# Editing a minibinder against a Paenibacillus cyclic nucleotide-binding domain

The binder covered a patch of strands and adjoining loops on a cyclic nucleotide-binding domain-containing protein from Paenibacillus. Phenylalanines, leucines and a methionine lay there among polar and charged side chains.

Target sequence: MTHRWEAIFTKLQQISPIPEEEEQAFKRLVVYKSIAKNSHFIQEGEQADSIGICVSGLFRLYYTTPDGVEFNKSFCAKNDFIAAYSSLLENVPAYFSIQALMDSELMIIPFKDFQSLYDRHICWERLGRALIEQLYVKKRKVRARAAFSVR

The starting design was a helical minibinder of 70 residues: DDEEFKKYKEVIEENAKPDREFLVFFNLIKKLYKKGLVDKDQFKELMKILKRKFPSKAKELDELEKEVLQ

Structure prediction before any mutation:
Amino acid sequence: MTHRWEAIFTKLQQISPIPEEEEQAFKRLVVYKSIAKNSHFIQEGEQADSIGICVSGLFRLYYTTPDGVEFNKSFCAKNDFIAAYSSLLENVPAYFSIQALMDSELMIIPFKDFQSLYDRHICWERLGRALIEQLYVKKRKVRARAAFSVR
Amino acid sequence: DDEEFKKYKEVIEENAKPDREFLVFFNLIKKLYKKGLVDKDQFKELMKILKRKFPSKAKELDELEKEVLQ
Repeated sequence: MTHRWEAIFTKLQQISPIPEEEEQAFKRLVVYKSIAKNSHFIQEGEQADSIGICVSGLFRLYYTTPDGVEFNKSFCAKNDFIAAYSSLLENVPAYFSIQALMDSELMIIPFKDFQSLYDRHICWERLGRALIEQLYVKKRKVRARAAFSVR
Repeated sequence: DDEEFKKYKEVIEENAKPDREFLVFFNLIKKLYKKGLVDKDQFKELMKILKRKFPSKAKELDELEKEVLQ
């Protein structure tokens, strides 16, 4: 646990410098969770309420057509953030499922708790903005305009 | 480590379908390499599996592999 925390937190520090007091505040809000192979972090149609960070394992983001055909959209591996961001930000059902492809371990924080950190210190706002920008830059086909218009 | 690498191979073998997903799985393999979760030799081994799953795309995958390793 301690070594896994240090590795993940070091990655967060590279994105946004986080004071020790803020590290402890974040640590108190995080819950570790094991997810078995084939189990879901979120299923299409569900309301998202949490953000995850992949501690170990591998996840896919996918959707299913009415005919039951699955299409893989992307993957999350160790140290990636795992979230249905449109569901969290817009309070709408998730458009994709997020499923473990092997036994996996997550750090999970309720989205409201993560947002409460914004009032504590600017480092959290910087972290949140950087992650959203990285996500939209990677998916810039249809979404490039939307990523640049978010404030 | 070797145990996680065996699991990454298994995921690609079980989930890559021949007819429509070669780029999605290439991007997975690239991500694993760039994050340091697999080394260069392991990356090449995963690419061999992917080329076997998508033989009509093997030439394109060869070019993509070279771009990653530059």

All structures and binding outcomes here were computed, not measured by experiment. Each mutant was made from the best design so far, and every edit names a binder residue.

## L28A

L28, in the binder's second helix, rested against target L58 and F75. Where L28A was made, predicted affinity slipped, and the edit was dropped. Alanine still reached F75 but lost L58, so it probably left this hydrophobic patch underfilled.

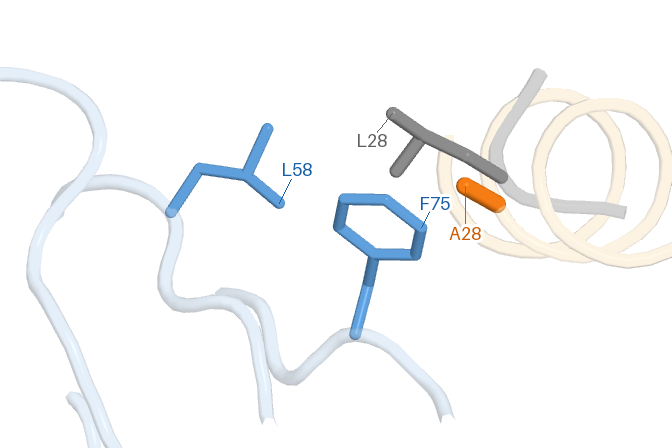
L28A beside target L58 and F75, with the old side chain gray, the new one orange and target residues blue. Dashes in these pictures mark polar contacts in a single prediction; the discussion ignores those that don't recur across predictions.

## E4K/L37V

E4, in the first helix, grazed target S56, while loop residue L37 lay against target K78. With E4K/L37V, the complex was predicted to form less readily. K4 kept the faint contact with S56 and binder Y8 gained target L58, but V37 only brushed K78. The shorter side chain may have been the cost, although the charge reversal was not tested separately.

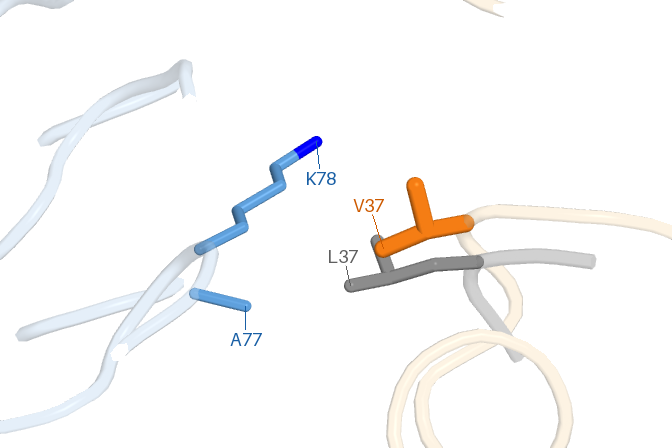
L37V beside target A77 and K78.

## E14Q/E21S/V24Y/L28Y

E14 formed a salt bridge with target K37, and E21 hydrogen-bonded to target N72. V24 and L28 shared target F75, also touching N72 and L58 respectively. Against the target, this form performed far worse in prediction than the starting design. It had no reliable placement. Two tyrosines may have crowded F75, but polar contacts were altered too.

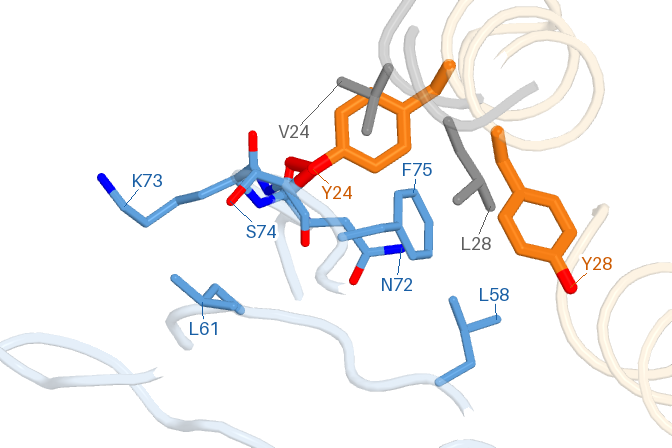
V24Y/L28Y among target L58, N72, K73 and F75.

## E14R/E21R/L28M/L32K

E14 paired with target K37, E21 bonded to target N72, L28 covered target L58 and F75, and L32 skimmed target A77. These edits rendered the modelled binder far less potent at binding. Its position on the target became uncertain. The added positive charge plausibly suited this lysine-bearing surface poorly, though no single edit could be blamed.

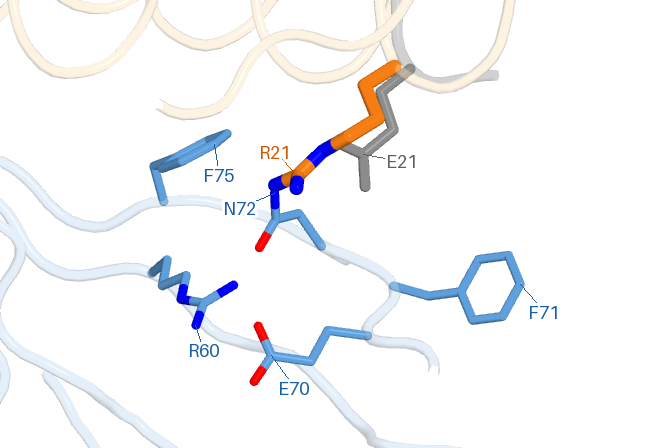
E21R near target R60, E70, F71 and N72, with the mutant laid onto the earlier design's pose.

## R20L/F25W

R20, in the loop after the first helix, leaned on target F71, and F25, in the second helix, met target F75. The R20L/F25W mutant was expected to bind far more weakly than the starting design. No dependable arrangement emerged. Tryptophan may have been too large beside F75, or leucine a poor fit for the loop.

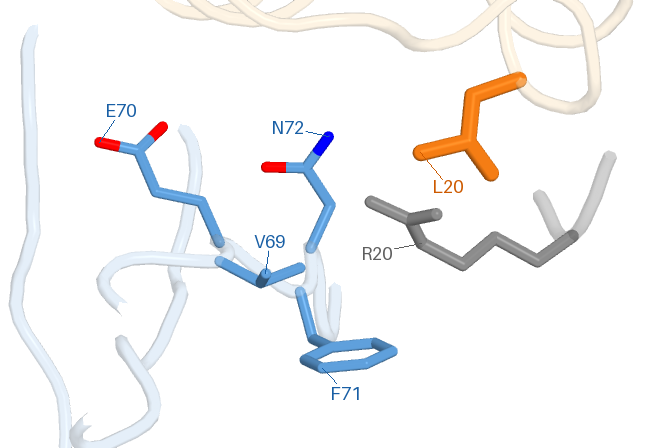
R20L near target E70, F71 and N72, with the mutant laid onto the earlier design's pose.

## L28F/K31L

L28 touched target L58 and F75. One helical turn along, K31 hydrogen-bonded to the backbone of target F75 and formed a salt bridge with target D80. Here is what L28F/K31L did: it sharply lowered predicted affinity. The binder could not be placed with confidence. Leucine can make neither of the lysine's polar bonds, a likely loss that the bulkier F28 may have compounded.

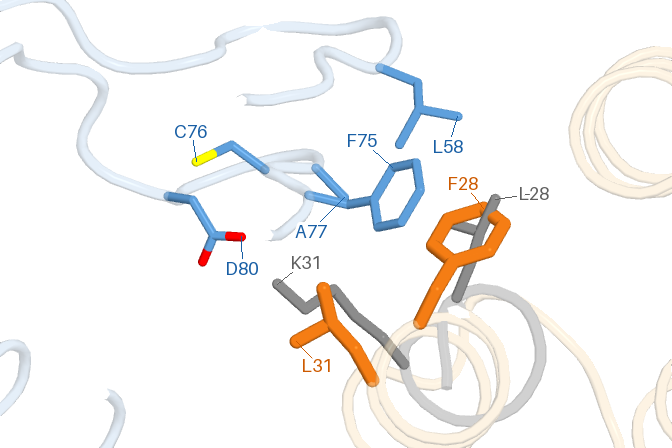
L28F/K31L beside target L58, F75 and D80.

## N15R/K35E

N15 lightly touched target N72 and L101. K35, in the second helix, bonded to the backbone of target K78 and paired with target D80, while lying near the like charge of target K11. Where N15R/K35E was made, computed affinity fell steeply. No trustworthy complex remained to inspect. Glutamate would probably repel D80, although R15 may also have contributed.

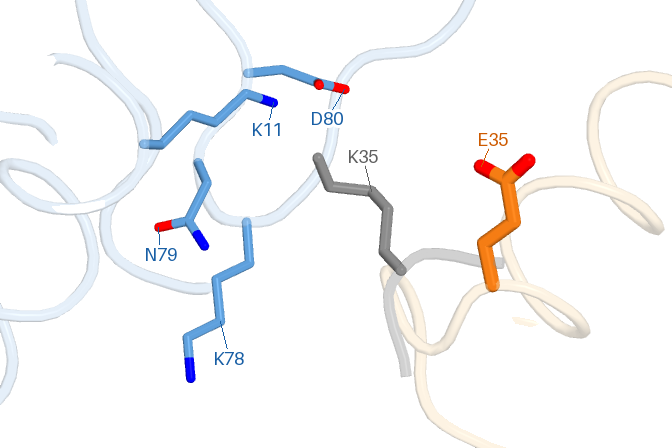
K35E beside target K11, K78, N79 and D80.

## K7E/Y8H/R20F/V24K

K7 and Y8, in the first helix, both contacted target M102. R20 met target F71, and V24 sat against target N72 and F75. After these edits, the complex was predicted to form far less readily. Its geometry was unresolved. Burying a charged lysine where valine had sat was one plausible cause among several.

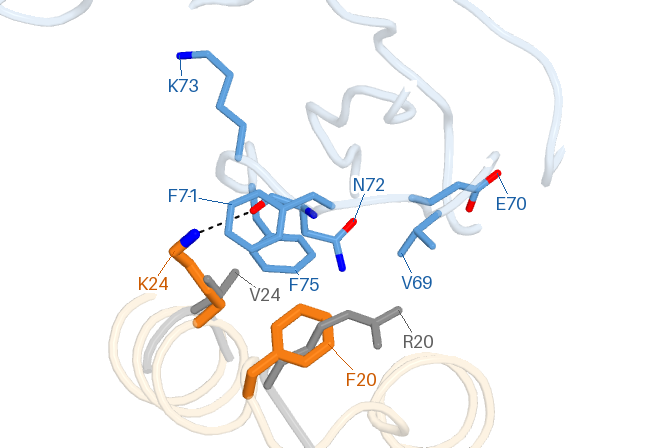
R20F/V24K beside target F71, N72, K73 and F75.

## E4N/Y8F/V11R/L28F

E4 grazed target S56, Y8 met target M102, V11 lay against target L58 and L101, and L28 covered target L58 and F75. This form performed far worse in prediction than the starting design, which remained the best design so far. The mutant found no convincing seat on the target. Arginine between two leucines seemed a likely mismatch, but its effect was not isolated.

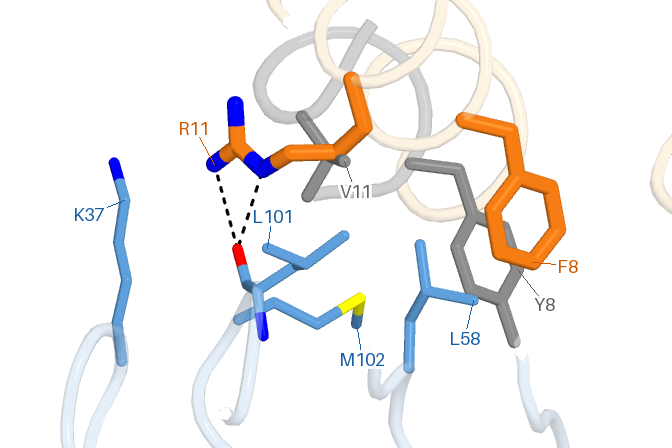
Y8F/V11R beside target K37, L58, L101 and M102.

## E21W

Loop residue E21 lay against target N72 and hydrogen-bonded to it, including to its backbone. E21W rendered the binder more potent in predicted binding, and the edit was carried forward. Tryptophan gave up those bonds and settled against target R145 and A146. The gain could have come from this new packing, from removing a charge that is costly to shield from water, or from both.

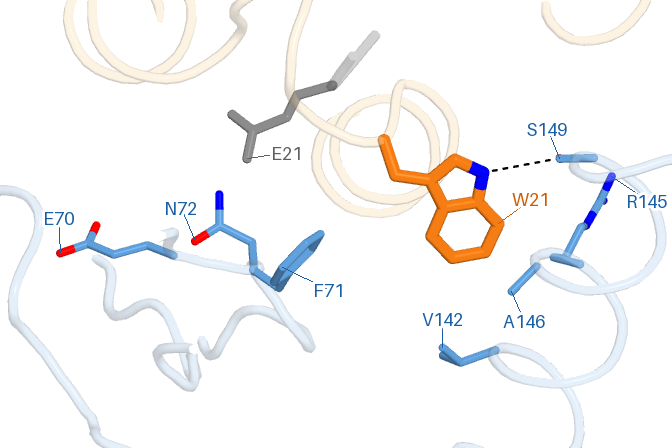
E21W with target F71, N72, R145 and A146.

## K31F/K35D

In the E21W design, K31 and K35 both formed salt bridges with target D80, and they bonded to the target backbone at F75 and K78 respectively. One would have expected K31F/K35D, from the computation, to bind far more weakly. No binding mode could be trusted. The likely reason was that D80 had lost both positive partners and now faced another acid.

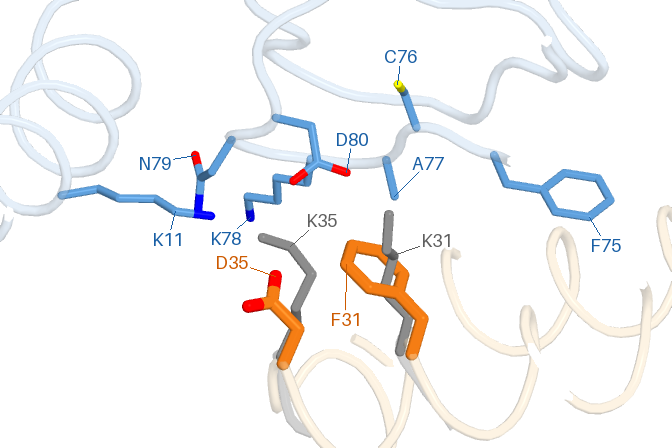
K31F/K35D beside target F75, K78 and D80.

## E14Q/W21F

E14 held its salt bridge with target K37, and W21 rested on target R145 and A146. Together, E14Q/W21F lowered predicted affinity, and neither edit was kept. Q14 hydrogen-bonded to K37 without the charge pairing, while F21 made no lasting contact with the target. Either change might have mattered, and the pair did not show that either original contact was essential.

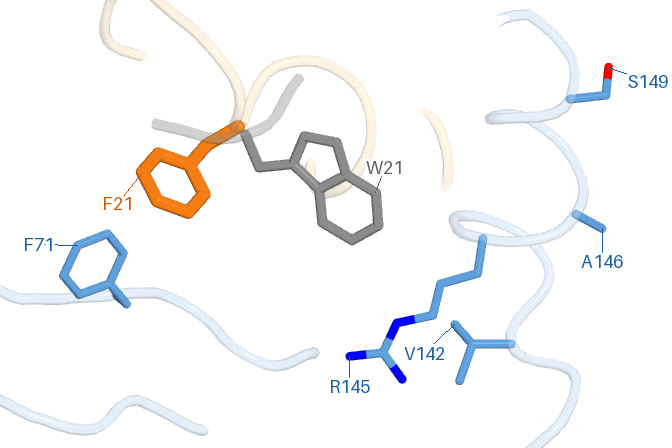
W21F with target F71, V142, R145 and A146.

## L37D

L37, in the loop after the second helix, lay along target K78. Where L37D was made, modelled affinity slipped. Aspartate only skimmed target A77 and K78, although binder E4 gained a salt bridge with K78. Position 37 apparently did better covering the lysine's hydrocarbon stem than offering an opposite charge, a reading that also fitted the earlier valine mutant.

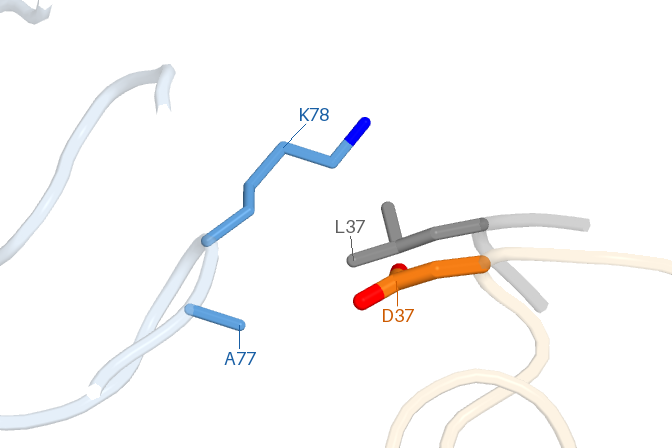
L37D beside target A77 and K78.

## N15Y/R20H/F25H/E60D

N15 and R20 made only glancing contact with target L101 and E70 respectively. F25 met target F75, and E60, in the fourth helix, had no persistent target partner. With these edits, the complex was predicted to form more readily, and all four joined E21W in the best design so far.

Y15 lay against target R60 and L101. H20 touched target F71 and bonded to the backbone of target E70, while H25 kept F75 and added a hydrogen bond to target N72. Binder E14 lost its salt bridge with target K37. Broader contact with the strands probably outweighed that loss, but the credit belonged to the group.

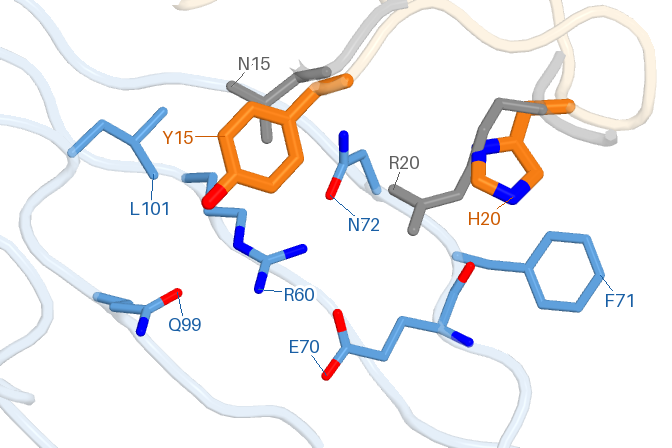
N15Y/R20H beside target R60, E70, F71 and L101.

## E4D

E4, near the start of the first helix, now brushed target G57. Against the target, the E4D form performed about on a par with the best design so far in prediction, and it was not adopted. D4 grazed target M102, and binder H20 lost its bond to the backbone of target E70. Neither this peripheral side chain nor that bond seemed decisive.

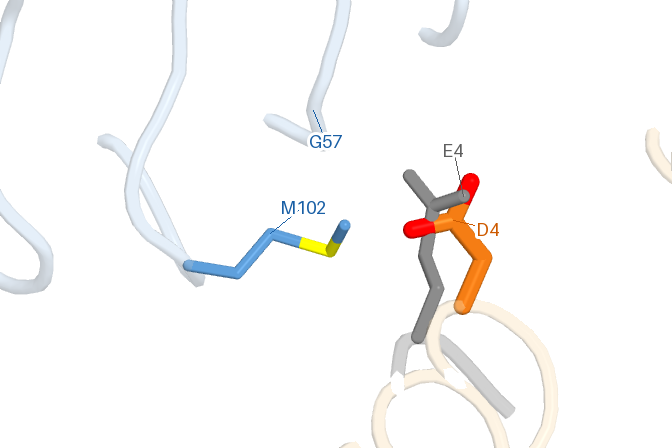
E4D beside target G57 and M102.

## K35F/K57P

K35 bonded to the backbone of target K78 and paired with target D80, whereas loop residue K57 had no stable contact with the target. K35F/K57P left the binder far less potent in modelled binding. F35 lay against D80 without either polar bond, and P57 remained unengaged. Losing the lysine's bonds was the likeliest cause, consistent with the other mutants at 35, though proline could have strained its loop.

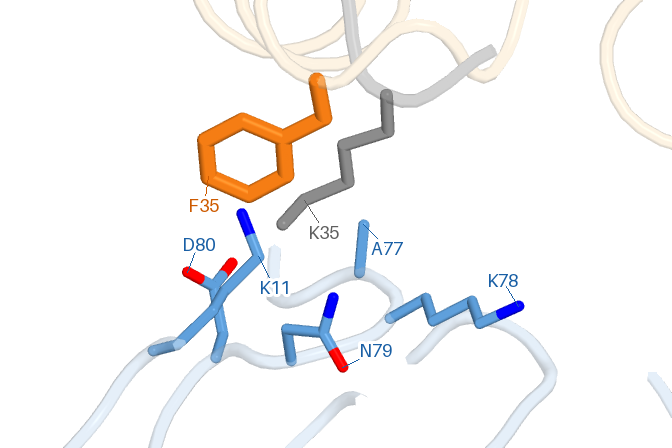
K35F beside target K11, K78, N79 and D80.

## V24T/L32M

V24 nestled against target N72, K73 and F75, and L32 just reached target A77. The V24T/L32M mutant was expected to bind far more weakly than the best design so far. T24 retained only F75, M32 reached target L58, and binder H20 lost its bond to the backbone of target E70. Threonine resembles valine in shape, so burying its hydroxyl may have been costly, but the methionine could not be ruled out.

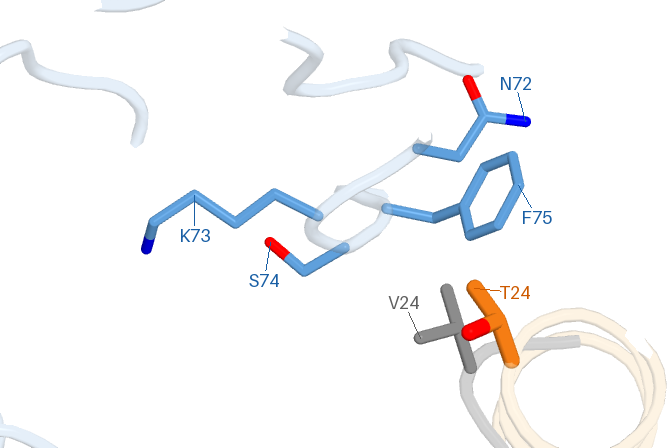
V24T beside target N72, K73, S74 and F75.

## K7V/W21N

K7 rested on target M102, and W21 now lay against target V142 and R145. Here is what K7V/W21N did: it raised predicted affinity, and both edits were carried forward.

V7 kept M102, while N21 had no consistent target partner. Binder V11 traded target L58 for F75, binder Y8 left M102, and binder H25 lost its bond to target N72. These contacts did not readily explain the gain. They did suggest that the tryptophan's packing was dispensable, at least alongside V7.

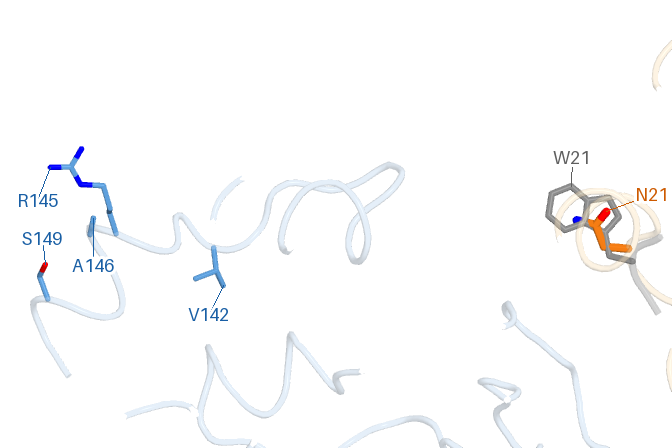
W21N with target V142, R145, A146 and S149.

## V24Y/L37W

V24 still touched target N72, K73 and F75, and L37 still lay along target K78. Where V24Y/L37W was made, predicted affinity dropped sharply, and the edits were discarded. Y24 bonded to the backbone of K73 and touched K73 and target V142, but lost N72 and F75. W37 kept K78, while binder K35 lost its bond to that residue's backbone. The larger rings probably disturbed the fit of the second helix.

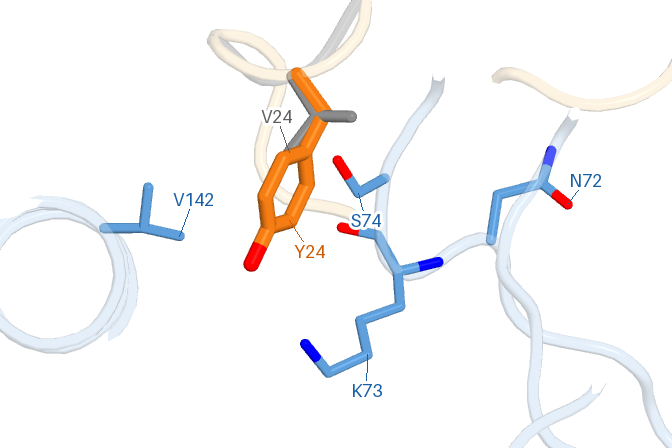
V24Y near target N72, K73, S74 and V142, with the old binder laid onto the new pose.

## The resulting design

The best design overall carried K7V/N15Y/R20H/E21N/F25H/E60D. It was predicted to bind far better than the starting design, and its interface was modelled with confidence.

Final sequence: DDEEFKVYKEVIEEYAKPDHNFLVHFNLIKKLYKKGLVDKDQFKELMKILKRKFPSKAKDLDELEKEVLQ

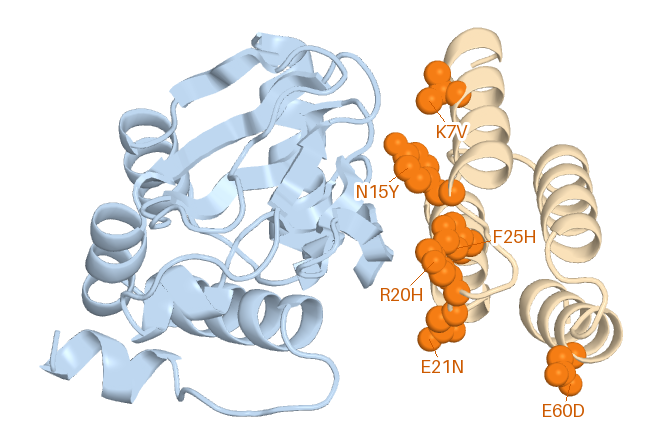
The whole final complex, with the target pale blue, the binder pale orange and side chains that differ from the start as orange spheres.

## What this target wants from a binder

The predictions favored lysines at binder positions 31 and 35, paired with target D80 and bonded to the target backbone at F75 and K78. Every mutant that replaced either fared far worse, although each carried more than one edit.

Around target F75, they favored modest hydrophobic side chains at binder V11, V24 and L28, with histidine accommodated at 25. Binder L37 suited the stem of target K78. Single edits argued against alanine at 28 and aspartate at 37, while combined edits argued against charge at 11, polarity at 24 and large rings at 24 or 28.

The improvements came mostly around that core, and largely in groups. The favored design placed binder Y15 against target R60 and N72, H20 against target F71, and V7 against target M102, with the unchanged Y8 on target L58. At binder position 21, the predictions preferred tryptophan to the original glutamate, yet the best design needed no lasting target contact there.